The target is vacuolar protein sorting-associated protein 29 from Stramenopiles.

Target sequence: MASNFGELVLLLGDHHIPSRSVSIPEPFQRMLIPNKMQHIVCTGNIGSVEEYQRLRELVGGTAASNVHCVSGEYDSINSSDATQHNATSVKTKVIQLGSFRVGIIGGHQVVPWGDMSALSMVRRRLNVDVLICGWRRKNGVVEHEGGYYIFPGSITGAYSSHTADVHPSFILLAVQGNKVVCYVYELINGEVDVSKTEFSKR

Starting minibinder: NEIEELEEELEEIVEEYAEAFGNKEAREEADEIIEKVLKDAKKSKDAKELKKALKEIRNQLELLLIFYEFQRNNQ

Structure prediction before any mutation:
Amino acid sequence: MASNFGELVLLLGDHHIPSRSVSIPEPFQRMLIPNKMQHIVCTGNIGSVEEYQRLRELVGGTAASNVHCVSGEYDSINSSDATQHNATSVKTKVIQLGSFRVGIIGGHQVVPWGDMSALSMVRRRLNVDVLICGWRRKNGVVEHEGGYYIFPGSITGAYSSHTADVHPSFILLAVQGNKVVCYVYELINGEVDVSKTEFSKR
Amino acid sequence: NEIEELEEELEEIVEEYAEAFGNKEAREEADEIIEKVLKDAKKSKDAKELKKALKEIRNQLELLLIFYEFQRNNQ
């Protein structure tokens, strides 16, 4: 009866709009066509209600319930501000994509930052196959001790305290059954580069 | 000349993706993307701008193809 539908999932975060960047880079804006994605995963630090509403517009068909946002370290700064009220109170989420249990965190919870042992403990605590993690100024997909860790990076390249050589990026996941294909999009010297990697669950 | 070579590349892109898209709706959406991206490049009549437009067209059409291949496989 039910079929095993494939799902397109957009991974992004660390916009810091308007505090550190005016907007998502125009080449990325032109690529992100409304109503094509089944899910959006946002690792936080969006910065404004307007940018959150743009994520809702990208999701096809039925809804805001398929925009999965977690809070980043800067999302709580203006909790009394009405513009932040609906996007970012949740620090972790677990969702199901195909055969994968997928955890989502902002990344600031992991100390030392970027430590795979620390990330592995979070993945095991959440009991997930895949951990999507923001906070890092790098992007990519890492396999570690049977788990998969996906880092969308910053879609604006406006990472907090570092100098300016972080490239804007986002990731598209194509999930069907037990297979994931990851497309990593980077903006390098004004041009979009894409790379592909994939992994499977048995 | 360089502009003529780029226009030939555009025709090759159109043929490549028309074959890759399996239905009329997808092909029409691809045509809309091509028209939108080329609008400003044609106004400039600048080979550098046309070259950038062709790369953008390829990136957008590849993303669209991923979408429609997933929808087709879900059937």

All structures and effects described here come from a prediction model, and real binding may differ.

## N73L

What happens when binder N73, which only grazes the target's Q176 from helix 3, becomes leucine? The mutant comes out ahead in the prediction and becomes the parent sequence. Leucine makes just glancing contact with target N4 and Q176, so contacts hardly explain the gain. Its greater preference for helices may help.

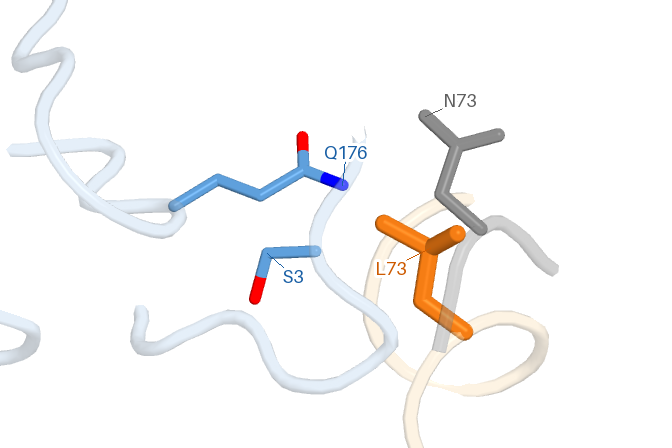
N73L beside target S3 and Q176, with the old side chain gray, the new one orange and target residues blue. Throughout, dashed lines are the polar contacts of just the one model drawn; the text counts only contacts that most of the models share.

## E56M

Does binder E56, in helix 3, need its salt bridge to target R30? The swap E56M is predicted to be tolerated, without improving on the parent sequence, which stays. Methionine lies against target P27, R30 and M31, so nonpolar contact may make up for the lost charge pair.

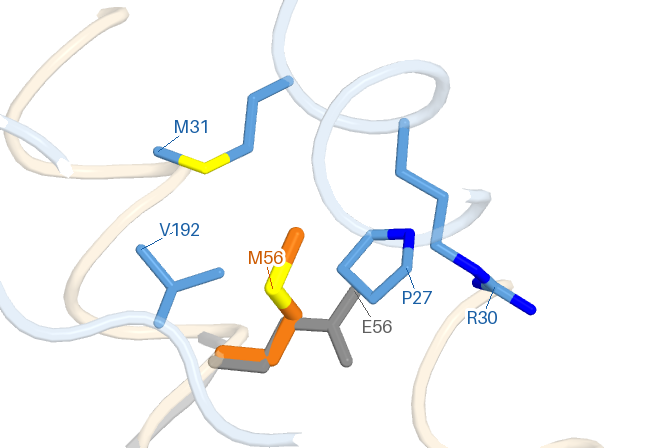
E56M with target P27, R30, M31 and V192.

## Q60M/L63R

Binder Q60 sits by target R30 and M31, and binder L63 rests on M31. How does Q60M/L63R fare? It scores far below the parent sequence, and the model cannot place the binder with confidence. A charge against greasy M31 is a plausible problem, but either swap could be responsible.

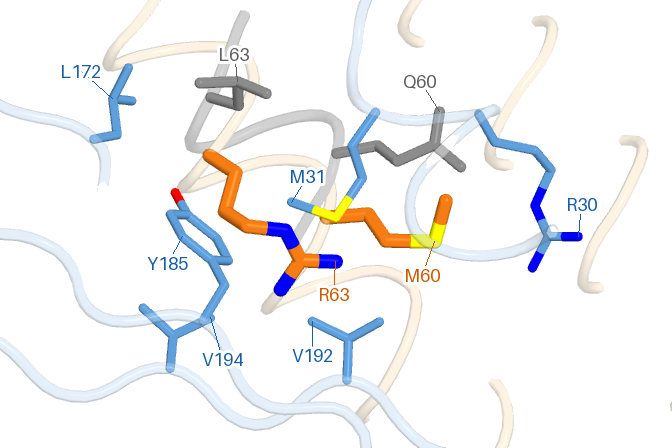
Q60M/L63R with target R30, M31, L172, Y185, V192 and V194.

## K55A

Binder K55 forms salt bridges with target E191 and D193. What does trimming it to alanine do? The modelled interaction gets weaker. Alanine keeps no steady contact, and the hydrogen bond from binder N59 to the backbone of target V192 also disappears. The lysine probably helps hold helix 3 against this acidic strand.

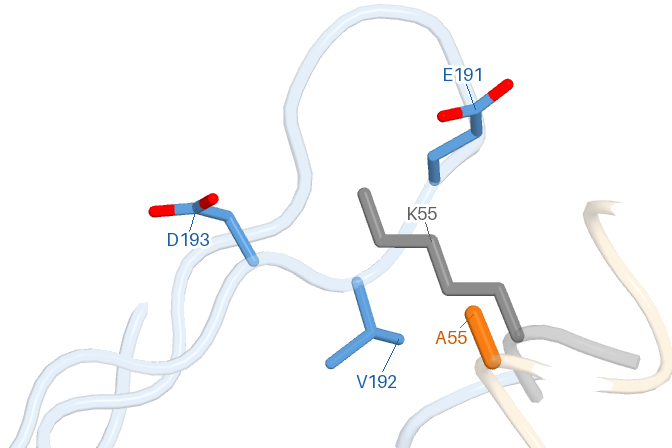
K55A with target E191, V192 and D193.

## L64D

Binder L64 brushes target K36. Does an aspartate here change anything? Predicted affinity is about the same, and the swap is not kept. D64 finds no lasting partner. Binder F67 gains contact with target I33 and M37 while binder E29 loses its salt bridge to K36, changes that may offset each other.

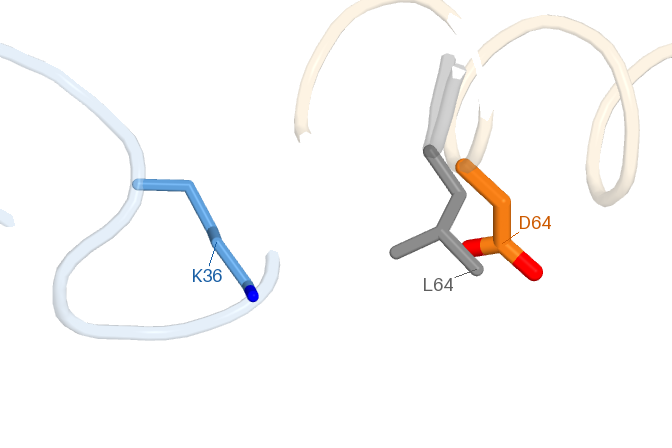
L64D beside target K36.

## D31R/F67I

Binder D31, in helix 2, has no regular contact with the target, while binder F67 leans on target L8 and K36. What comes of D31R/F67I? The pair is predicted to be advantageous, and both swaps join the parent sequence. R31 stays out of the interface, and I67 touches the same residues as phenylalanine did. An aromatic ring seems unnecessary here, though the contacts do not reveal which swap helps.

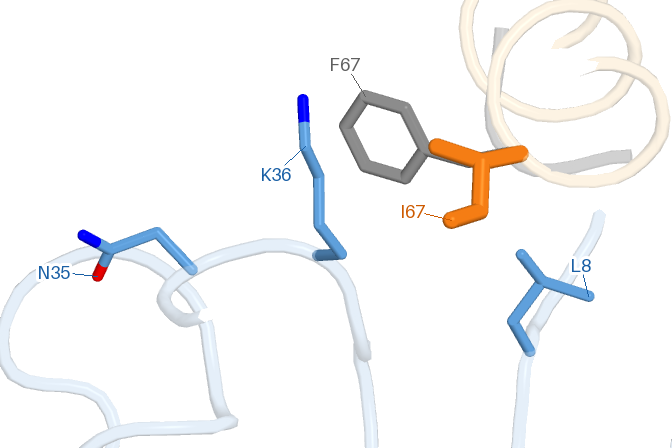
F67I with target L8, N35 and K36.

## I66V/L73V

Binder I66 nestles against target L8, L172 and Y183, and binder L73 now rests on target Q176. How does valine suit both positions? The mutant comes out far behind in the prediction. V66 retains only Y183, and V73 scarcely reaches Q176. Shorter side chains probably leave gaps, and valine is a poorer helix former, but the cost cannot be divided between the swaps.

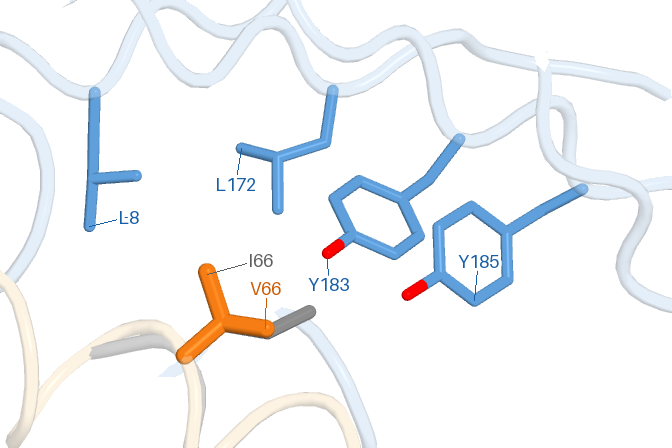
I66V with target L8, L172, Y183 and Y185.

## F70Y/L73D

Binder F70 covers target G6, E7, L8 and A174, near where binder L73 meets target Q176. What is the effect of F70Y/L73D? Predicted affinity is much lower. Tyrosine keeps those contacts except E7, while aspartate lies against target F5 instead of Q176. Binder I66 also loses target L8 and L172, and binder K55 loses its bridge to target D193. The disturbance seems to spread along the helix, though this mutant cannot say from which swap.

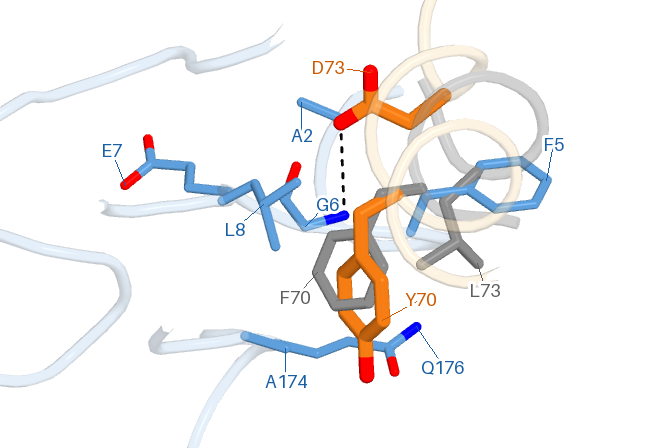
F70Y/L73D with target A2, F5, G6, E7, L8, A174 and Q176.

## E29Q/F70Y

What if F70Y, at the ring covering target G6, E7, L8 and A174, is paired with E29Q, which neutralizes the binder's salt-bridge partner for target K36? The mutant scores level with the parent sequence, and neither swap is kept. Q29 only skims K36, Y70 again loses just E7, and binder K52 picks up target E191. Tyrosine appears acceptable, which makes L73D the likelier source of the previous drop.

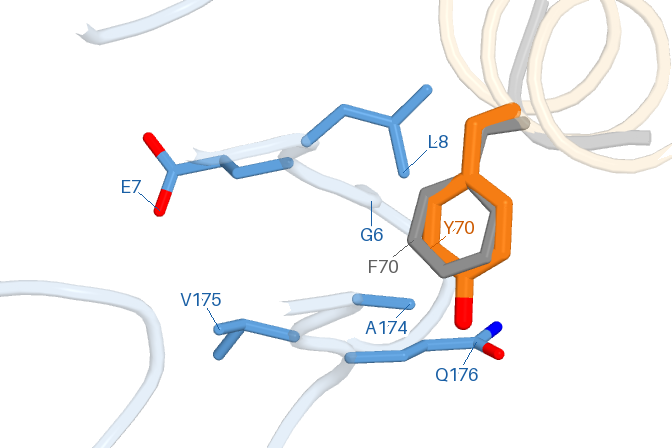
F70Y with target G6, E7, L8, A174, V175 and Q176.

## E56R

Binder E56 lies against target R30 and pairs with its charge. What does reversing that charge do? The modelled interaction gets much weaker. R56 puts a positive charge close to R30, while the binder's K55 loses its bridge to target D193 and its I66 loses target L8. Since neutral methionine is tolerated here, repulsion is a likelier cause than the missing salt bridge.

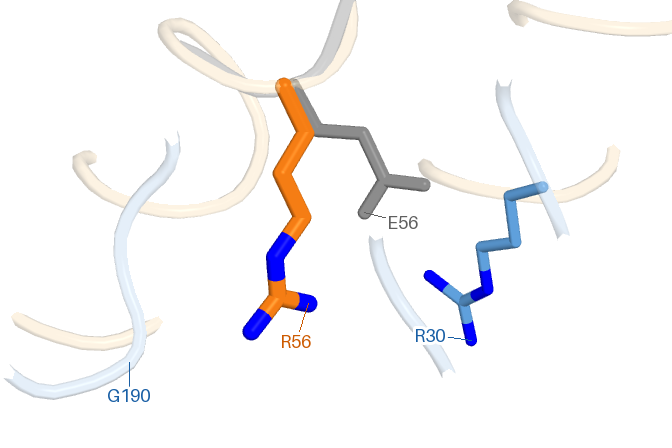
E56R with target R30 and G190.

## K51R/Q60R

Binder K51 makes no steady contact, and binder Q60 now only brushes target R30 and M31. How do arginines do at these positions? The mutant scores above the parent sequence and takes its place. R51 remains uninvolved, while R60 lies along R30 and hydrogen bonds to its backbone. That bond may outweigh the closeness of like charges, although Q60R is not tested alone.

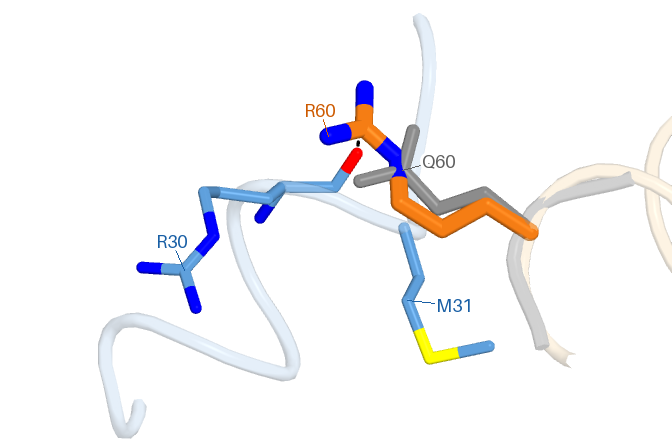
Q60R with target R30 and M31.

## N59A/F70V

Binder N59 hydrogen bonds to the backbone of target V192, and binder F70 spans target G6, E7, L8 and A174. What follows from shrinking both with N59A/F70V? The pair is predicted to be damaging. A59 touches target M31 and V192 without the hydrogen bond, and V70 reaches only L8. Binder R51 gains a salt bridge to target E191, but binder E29 and R60 lose their bonds to the target. Either swap could contribute.

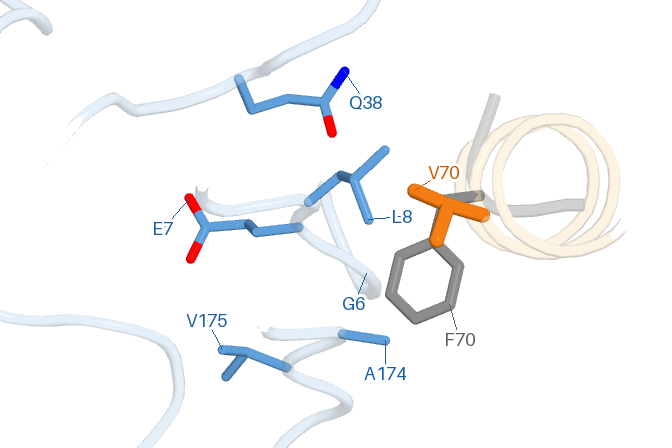
F70V with target G6, E7, L8, Q38, A174 and V175.

## K48R

Does K48R matter, at a helix 3 position of the binder with no persistent target contact? Predicted affinity is essentially unchanged, and the parent sequence stays. Arginine keeps the charge and likewise finds no partner, which probably explains the indifference.

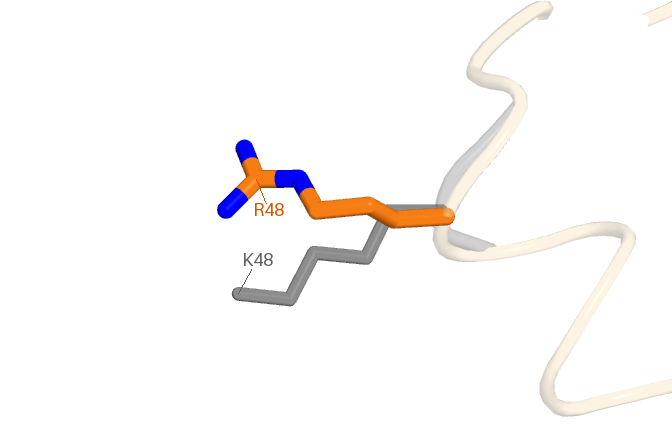
K48R, with no target residue close enough to be drawn.

## K52I/L63M

Binder K52 rests against target E191, and binder L63 against target M31. What does K52I/L63M bring? It ties with the parent sequence in the prediction and is not carried forward. I52 still touches E191, while M63 reaches beyond M31 to target F170, L172 and Y185. This hydrophobic patch seems to have room for a longer side chain, but the added contact brings the pair no net gain.

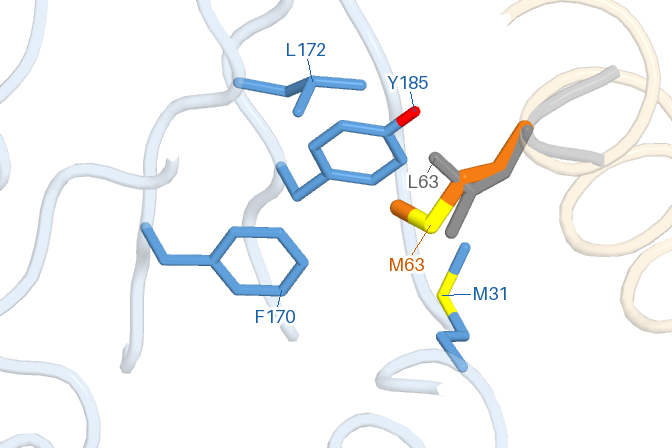
L63M with target M31, F170, L172 and Y185.

## N59A

What does N59A do alone, removing the binder amide that bonds to the backbone of target V192? The mutant scores below the parent sequence. Alanine again touches target M31 and V192, and again binder E29 loses its bridge to target K36 and binder R60 its bond to target R30. The asparagine probably helps position the helix. Its loss could account for the N59A/F70V result, leaving the cost of F70V uncertain.

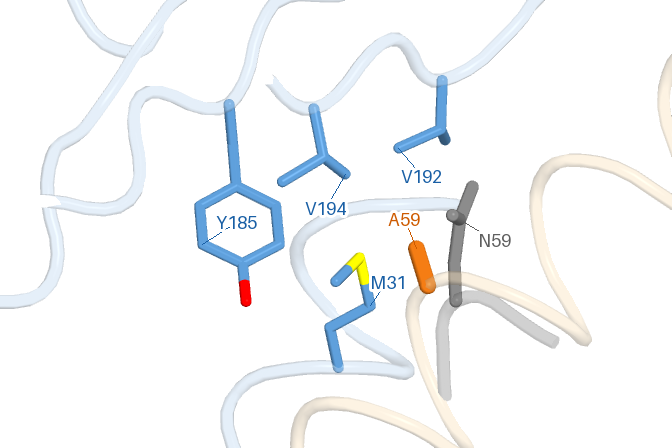
N59A with target M31, Y185, V192 and V194.

## K55H/L63S

Binder K55 pairs with target E191 and D193, while binder L63 sits on target M31. How does the design respond to K55H/L63S? Predicted affinity is far lower, and no reliable binding arrangement emerges. Histidine is shorter than lysine and mostly neutral, and serine offers little nonpolar surface. Two anchors are probably weakened together, though their shares are unknown.

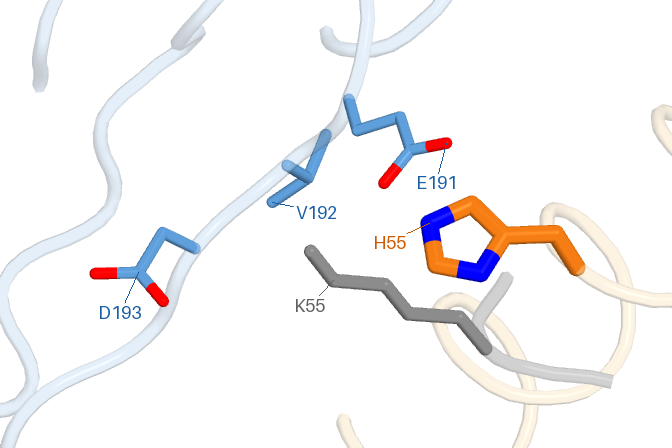
K55H with target E191, V192 and D193.

## The resulting design

The best design carries D31R/K51R/Q60R/F67I/N73L. It scores far above the starting sequence in the prediction, with a confidently modelled interface.

Final sequence: NEIEELEEELEEIVEEYAEAFGNKEAREEAREIIEKVLKDAKKSKDAKELRKALKEIRNRLELLLIIYEFQRLNQ

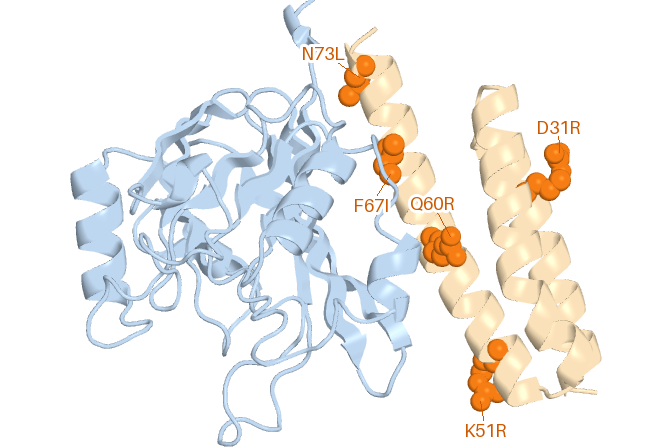
The whole final complex, with the target pale blue, the binder pale orange and side chains that differ from the start as orange spheres.

## What this target wants

The predictions favor a binder whose helix 3 combines polar anchors with a hydrophobic face. Binder K55 supplies a long, positive side chain for target E191 and D193, and binder N59 supplies an amide for the backbone of target V192. Beside target R30, binder position 56 accepts glutamate or methionine, while arginine at 60 can reach the backbone.

On the hydrophobic face, the models favor leucine or methionine at binder 63 for target M31, isoleucine at 66 for target L8, L172 and Y183, and isoleucine at 67 for target L8 and K36. An aromatic ring at binder 70 covers target G6, L8 and A174, and leucine suits 73. Binder N74 holds the backbone of target G6, but is never varied.

The predictions argue most directly against arginine at binder 56 and alanine at 55 or 59. Paired swaps also suggest avoiding polar or charged residues at 63, aspartate at 73, and valine at 66 and 73 together.